Binding by substitution: an antibody Fv and a Cyanovirin-N domain

The target is a Cyanovirin-N domain-containing protein from leotiomyceta: MQFSTLAFMPVAALLASTAYGAECYSQGHDTNCLNRDGAYSFRQSYCGGNEWQSNGIRYYTGSNGFRGSIDGENLPSQQSCWDSTQNIIDQCIGHKNGGFYTGGGWNVNFNFCT

The starting Fv has heavy (HC) and light (LC) chains, each numbered sequentially: VH: DVQLKQSGPGLVQPSQSLSITCTVSGFSLTDYGIHWVRQSPGKGLEWLGVILPYGREYYNAAFISRLTISKDNSKSQVFFKMNSLQANDTGIYYCGREVRQLVMDYWGQGTSVTVSS VL: DIQMTQTTSSLSASLGDRVTISCRASQDISKYLNWYQQKPDGTVKLLIYYASTLQSGVPSRFSGSGSGTDYSLTISNLEQEDIATYFCQQGYSLPVTFGGGTKLEIK

Structure prediction before any mutation:
Amino acid sequence: MQFSTLAFMPVAALLASTAYGAECYSQGHDTNCLNRDGAYSFRQSYCGGNEWQSNGIRYYTGSNGFRGSIDGENLPSQQSCWDSTQNIIDQCIGHKNGGFYTGGGWNVNFNFCT
Amino acid sequence: DVQLKQSGPGLVQPSQSLSITCTVSGFSLTDYGIHWVRQSPGKGLEWLGVILPYGREYYNAAFISRLTISKDNSKSQVFFKMNSLQANDTGIYYCGREVRQLVMDYWGQGTSVTVSS
Amino acid sequence: DIQMTQTTSSLSASLGDRVTISCRASQDISKYLNWYQQKPDGTVKLLIYYASTLQSGVPSRFSGSGSGTDYSLTISNLEQEDIATYFCQQGYSLPVTFGGGTKLEIK
């Protein structure tokens, strides 16, 4: 399996080899974060809309008033958007400030906090 | 004790490069993004770019061809390099910590840059 | 890009006065509007974010208001240390953009 040059990741998440899947950021849970409903609403807006189809960071304010971000790169399909963001939420919400998903030539960073 | 301390030259010849180092303390660059903003007499405050905790960079389109932002997380340093400076690049250059999405709470002291004509 | 306009470039007021500085965005920015203070020595600090939320450590005589495209910063009971230039900044989207600044002088 060939990968291009390593994308910069948080130091604690940087691995000797690139593996597919979700991994949480090393920072613990902050107080100024999207709650679960906010994270799912953001996921719906991002993956259910057109934002996933182009690279770049996107922001979303949840009903609790806190704003998260999704920064996607080269997502291959809408289904990969749904799956990757779901995996990040499942592993990281309430425990860590966010997480990332690494795929073949693509990635998603989902930060629930600033 | 959050602090951003800037270093770099004050006087630059036309067409030369500007290099500024922003050294941070009291927080980790893996947790916070760092923005760069300049102030000039003609244009006021102008956003130049950002490097995010996970290393992704975004640039003002007007500068993307000659500006590079990079960092070394282990040294707590962010590097700003801009090529091909001209007289209208004279101004004060700041780094700033992103505490919330597109909100900068702590700023460096500024680096005054004069590009002689 | 979102343009930010501060129509008043400078104003002069007396100690103890109440002043209001206006800022207008070229489109709705949903209260993602921040205010910064730049002292004469060049030191910059955050005063207010999200239109009206006061940053920790900022005196309560500073307040912000607004929504949509129109925002304001109010300084009540002016003190000598309030001599500075005040900038608004939209935090709605990249690229981040700033107002032209309002320089405050105290007589």

Every structure and outcome here is a computational prediction, and none comes from an assay.

1. With phenylalanine in place of HC Leu52, predicted binding stays about the same: true or false? False; it improves. In CDR-H2, leucine only grazes target Ile57 and Asp71, whereas phenylalanine rests against Ile57 as the pose shifts. The larger ring probably covers this hydrophobic side chain better. The variant becomes the parent sequence, on which the next step builds.

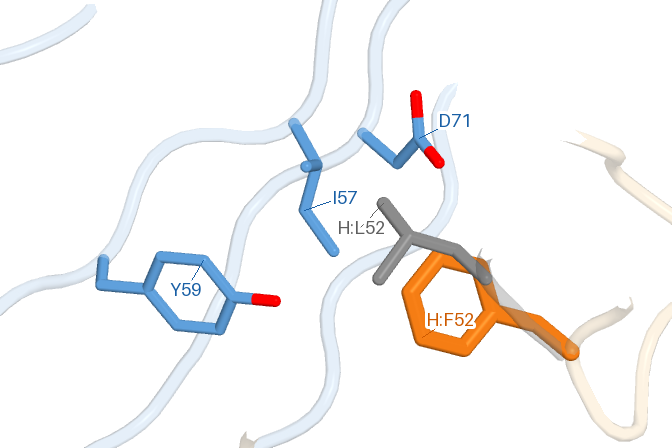
Phenylalanine (orange) in place of HC Leu52 (gray), with target Ile57, Tyr59 and Asp71 (blue). In every panel, a dashed line is a polar contact in that particular model; only those that persist from model to model count as bonds in the text.

2. How does phenylalanine in place of HC Gln101 affect recognition? Predicted recognition improves. This CDR-H3 glutamine hydrogen-bonds to target Arg67 and the Cys113 backbone. Phenylalanine gives up those bonds, keeps contact with target Tyr59 and Thr114, and adds Ile57. The pose shifts and some other contacts lapse, including HC Arg56's bond to target Asn107, but burying a ring appears to outweigh the losses. The substitution is kept.

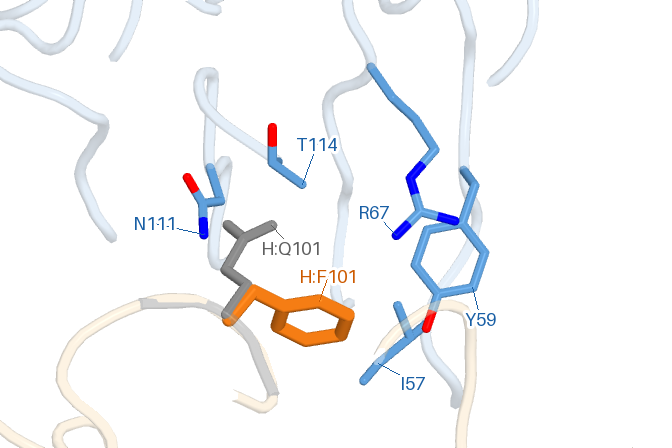
Phenylalanine in place of HC Gln101, old binder overlaid on the new pose, with target Ile57, Tyr59, Arg67 and Thr114.

3. How would you rate proline in place of HC Phe52? Harmful, the prediction says. Proline loses the contact with target Ile57, and in the shifted pose HC Tyr54 loses its hydrogen bond to target Asp71. Proline probably lacks the reach and may also distort the loop. Phenylalanine stays.

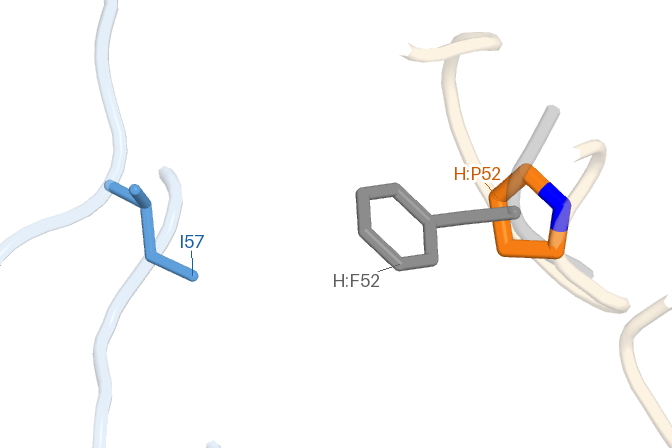
Proline in place of HC Phe52, with target Ile57.

4. Does phenylalanine in place of LC Leu94 tighten or loosen the modelled complex? Neither, to any clear degree. The CDR-L3 leucine skims target Ile57 and Tyr59. The new ring settles against Ile57, but HC Phe52 loses that same partner, and with other contacts also changing, gains and losses may cancel. The parent sequence stands.

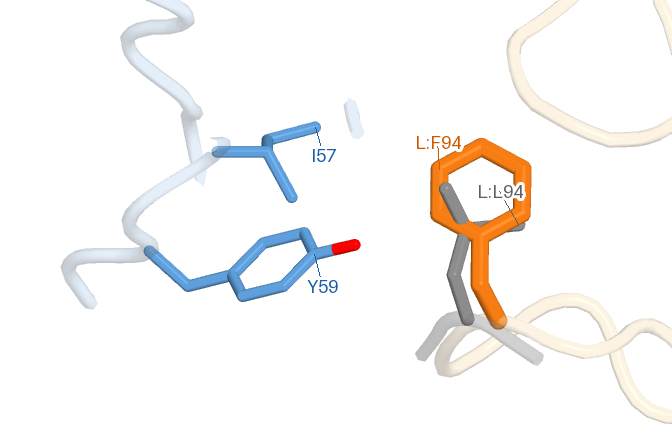
Phenylalanine in place of LC Leu94, with target Ile57 and Tyr59.

5. Is it true that tryptophan in place of LC Tyr32 leaves predicted binding about equal? No; it is far worse. Either ring at this CDR-L1 position lies against target Arg67 and Thr114, so the contacts do not explain the drop. Tyrosine stays.

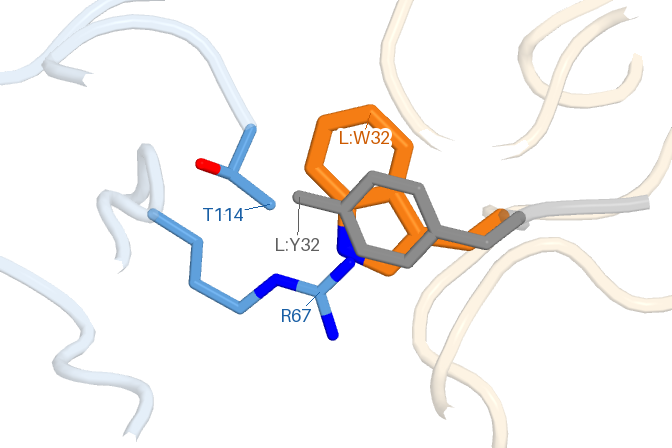
Tryptophan in place of LC Tyr32, with target Arg67 and Thr114.

6. What does glutamate in place of HC Phe101 do to recognition? Predicted recognition suffers greatly. The ring's close fit with target Ile57, Tyr59 and Thr114 gives way to glancing contact with Arg67 and Thr114. A carboxylate is costly to strip of water and seems ill suited to this largely nonpolar patch. The substitution is dropped.

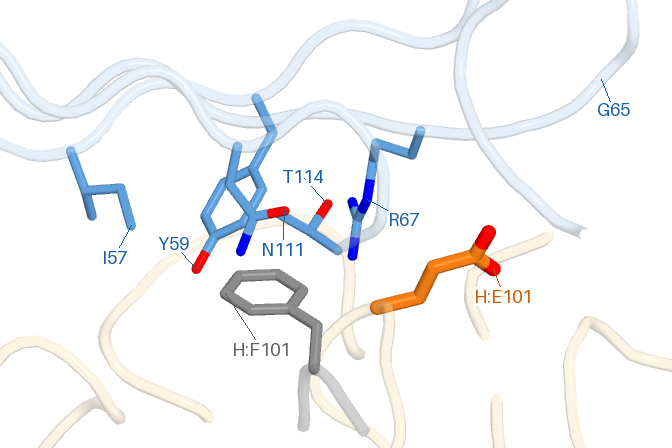
Glutamate in place of HC Phe101, with target Ile57, Tyr59, Arg67 and Thr114.

7. How does tyrosine in place of HC Phe101 rate? Most likely neutral, by prediction. Tyrosine trades phenylalanine's packing for a backbone-to-backbone hydrogen bond with target Thr114. The position seems to accept either aromatic residue, though their contacts differ. The parent sequence keeps phenylalanine.

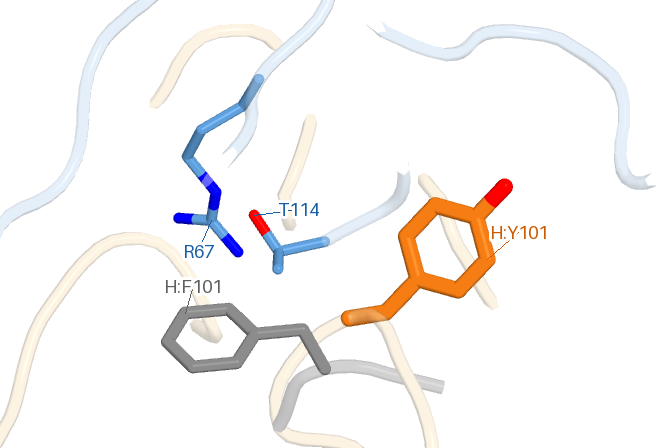
Tyrosine in place of HC Phe101, old binder overlaid on the new pose, with target Arg67 and Thr114.

8. Is the modelled complex tighter or looser with leucine in place of HC Val103? It is essentially unchanged. Neither side chain at this CDR-H3 position makes lasting contact with the target, which probably explains the indifference. Valine stays.

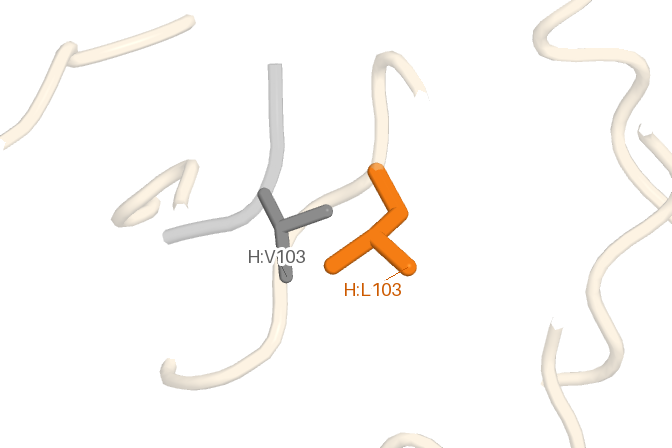
Leucine in place of HC Val103, with no target residue near enough to draw.

9. Phenylalanines in place of HC Tyr54 and HC Tyr58 leave predicted binding about equal: true or false? False; it is much worse. Both CDR-H2 tyrosines hydrogen-bond to target Asp71. Without hydroxyls, HC Phe58 still touches target Ile57 and Asp71, while HC Phe54 moves to target Glu23, Tyr25 and Phe100. The lost bonds are the likely cause, though this step cannot divide the blame. Both tyrosines stay.

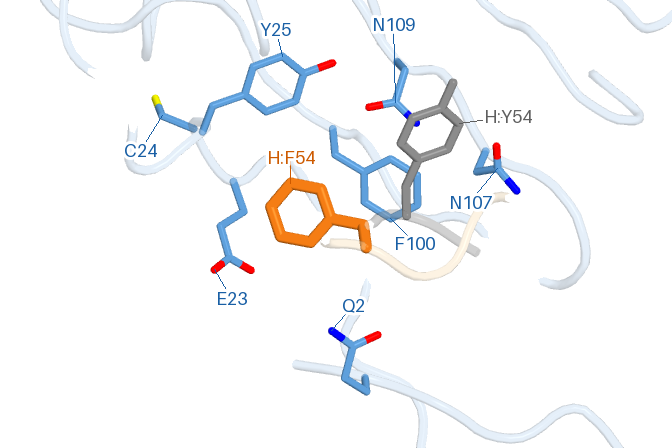
Phenylalanine in place of HC Tyr54, with target Glu23, Tyr25, Phe100 and Asn109.

10. What happens to recognition with serine in place of HC Tyr54? It is predicted to fall sharply. Tyrosine bonds to target Asp71 and leans on Asn109, and serine may be too short to do likewise despite its hydroxyl. The variant has no reliable pose to confirm this, and it is discarded.

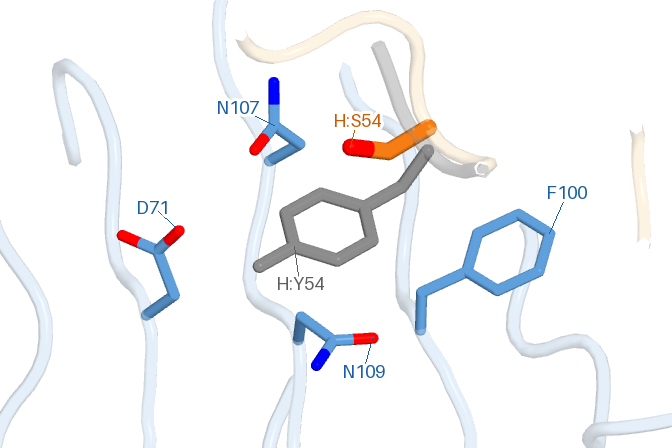
Serine in place of HC Tyr54, overlaid on the earlier pose, with target Asp71, Phe100 and Asn109.

11. What rating would you give leucine in place of HC Tyr54? Very harmful, as computed. The pose is again too uncertain to read new contacts. Leucine cannot offer target Asp71 a side-chain hydrogen bond, which suggests hydrophobic bulk alone is insufficient. Tyrosine stays.

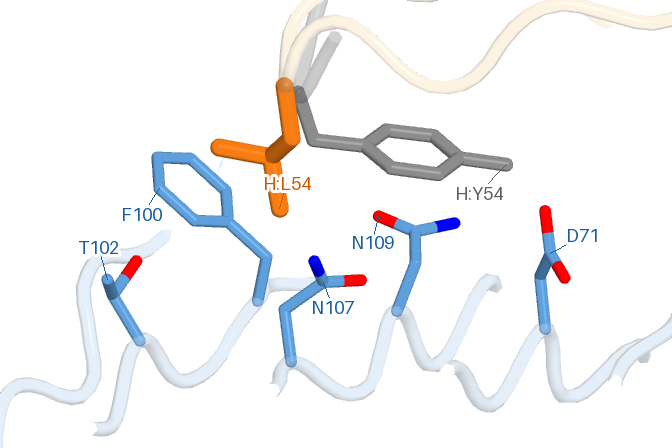
Leucine in place of HC Tyr54, overlaid on the earlier pose, with target Asp71, Phe100 and Asn109.

12. Do phenylalanine in place of HC Tyr32 and glycine in place of LC Ser93 tighten or loosen the modelled complex? Neither, appreciably. In CDR-H1, phenylalanine sits more fully against target Gln27 than tyrosine does, while in CDR-L3 glycine, like serine, merely brushes target Tyr59. HC Phe52 loses contact with target Ile57, perhaps offsetting any gain. Neither substitution is kept.

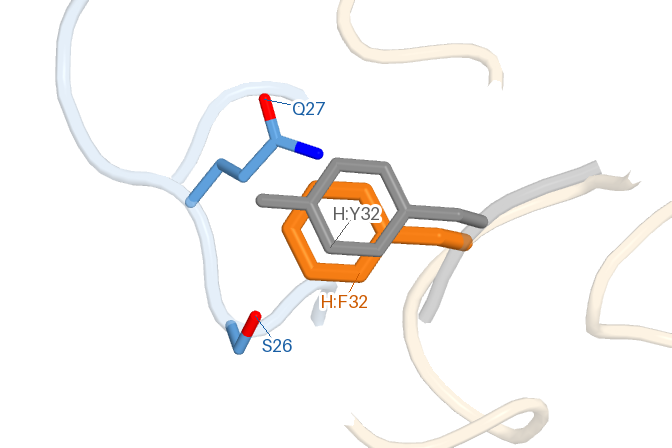
Phenylalanine in place of HC Tyr32, with target Ser26 and Gln27.

13. With lysine in place of HC Asp31 and serine in place of HC Tyr32, predicted binding roughly matches the parent sequence: true or false? False; it is better. Aspartate's hydrogen bonds to target Ser26 and Gln27 give way to one from lysine to the target Cys24 backbone, and serine loses tyrosine's faint touch on Gln27. As the pose shifts, HC Pro53 meets target Phe100, and HC Val99 and HC Arg100 engage target Gln27, while HC Phe52 leaves target Ile57 and LC Tyr32 leaves target Arg67. This reseating may explain the gain, but neither substitution can be credited alone. Both are carried forward.

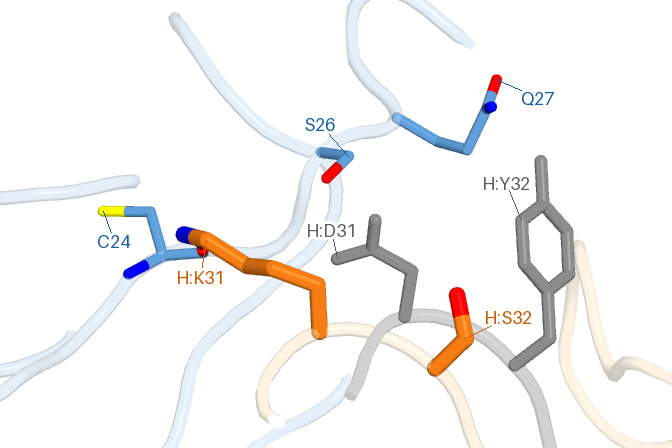
Lysine and serine in place of HC Asp31 and HC Tyr32, with target Cys24, Ser26 and Gln27.

14. How does recognition respond to phenylalanine in place of HC Tyr54 on its own? It suffers badly in the prediction. The ring still lies against target Phe100 and Asn109 but loses Asp71, hydrogen bond included. Although contacts also rearrange elsewhere, only a hydroxyl has been removed, which points to that bond as important. Tyrosine stays.

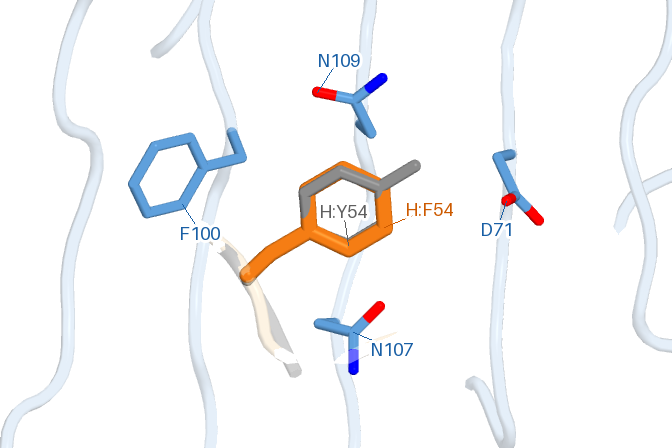
Phenylalanine in place of HC Tyr54, with target Asp71, Phe100 and Asn109.

15. How would you rate phenylalanine in place of HC Tyr58 together with tryptophan in place of LC Tyr32? Predicted to be very harmful. The tyrosines hydrogen-bond to target Asp71 and the Thr114 backbone, respectively, and the variant yields no trustworthy pose for comparison. Tryptophan alone does harm in step 5, so the value of the HC Tyr58 hydroxyl remains unsettled. Both substitutions are dropped.

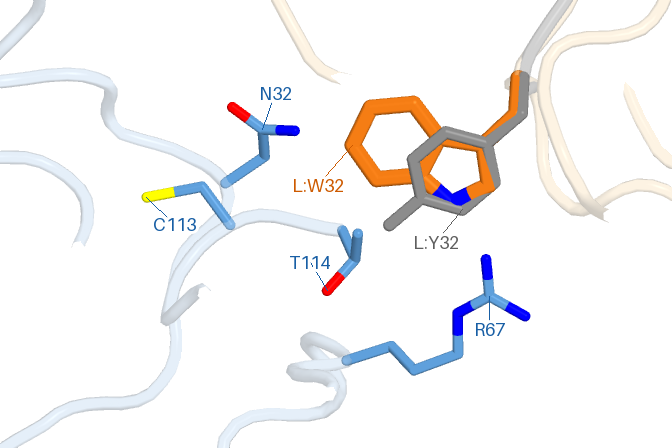
Tryptophan in place of LC Tyr32, overlaid on the earlier pose, with target Asn32, Arg67 and Thr114.

16. Does isoleucine in place of LC Leu94 tighten or loosen the modelled complex? Neither; it is much the same. Leucine grazes target Ile57 and Tyr59, and isoleucine only Tyr59, so little seems at stake in this hydrophobic exchange. Leucine stays.

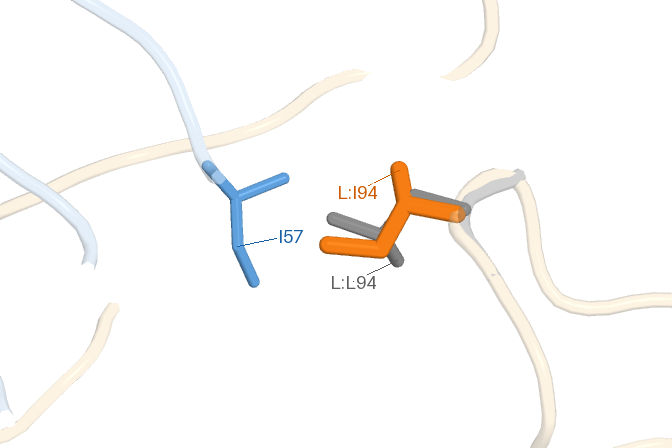
Isoleucine in place of LC Leu94, with target Ile57.

17. Is it true that serine in place of LC Tyr32 leaves predicted binding about equal? Yes. Tyrosine rests on target Thr114 and bonds to its backbone, whereas serine scarcely reaches it. Those contacts appear dispensable, hinting that tryptophan's trouble here is excess bulk. The parent sequence stands.

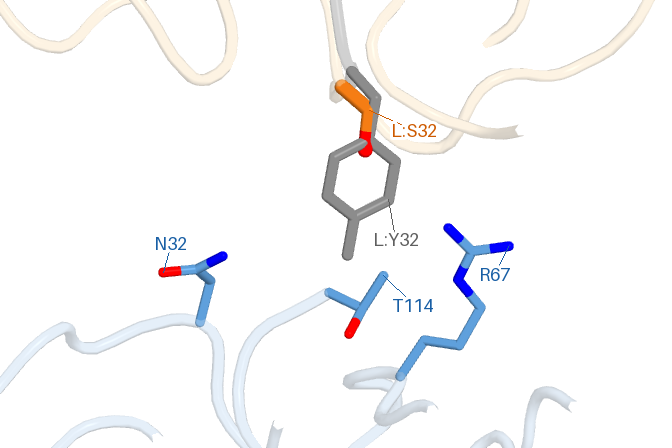
Serine in place of LC Tyr32, with target Asn32, Arg67 and Thr114.

The best design comes from step 13 and carries HC Lys31, Ser32, Phe52 and Phe101. Its interface is confidently modelled, and it is predicted to bind far better than the start: VH: DVQLKQSGPGLVQPSQSLSITCTVSGFSLTKSGIHWVRQSPGKGLEWLGVIFPYGREYYNAAFISRLTISKDNSKSQVFFKMNSLQANDTGIYYCGREVRFLVMDYWGQGTSVTVSS VL: DIQMTQTTSSLSASLGDRVTISCRASQDISKYLNWYQQKPDGTVKLLIYYASTLQSGVPSRFSGSGSGTDYSLTISNLEQEDIATYFCQQGYSLPVTFGGGTKLEIK

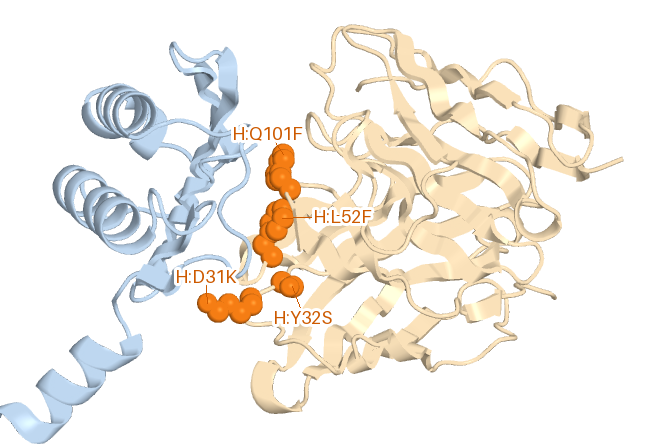
The final complex, with the target pale blue, the binder pale orange and side chains changed from the start as orange spheres.

What does this target want from a binder? The predictions favor hydrogen-bond donors and positive charge around target Asp71, supplied by HC Tyr54, HC Tyr58 and a salt bridge from HC Arg56. Of these, only HC Tyr54 is tested alone, and it appears to need both ring and hydroxyl. They also favor an aromatic residue at HC 101, where phenylalanine covers target Ile57, Tyr59 and Thr114. Phenylalanine is preferred at HC 52, although its contact with target Ile57 does not persist. HC Lys31 and HC Ser32 are favored as a pair, in a pose where HC Arg100 bonds to target Gln27 and forms a salt bridge with Asp30.

The predictions argue against phenylalanine, serine or leucine at HC 54, glutamate at HC 101, proline at HC 52 and tryptophan at LC 32. The hydrophobic exchanges tried at HC 103 and LC 94 make little difference.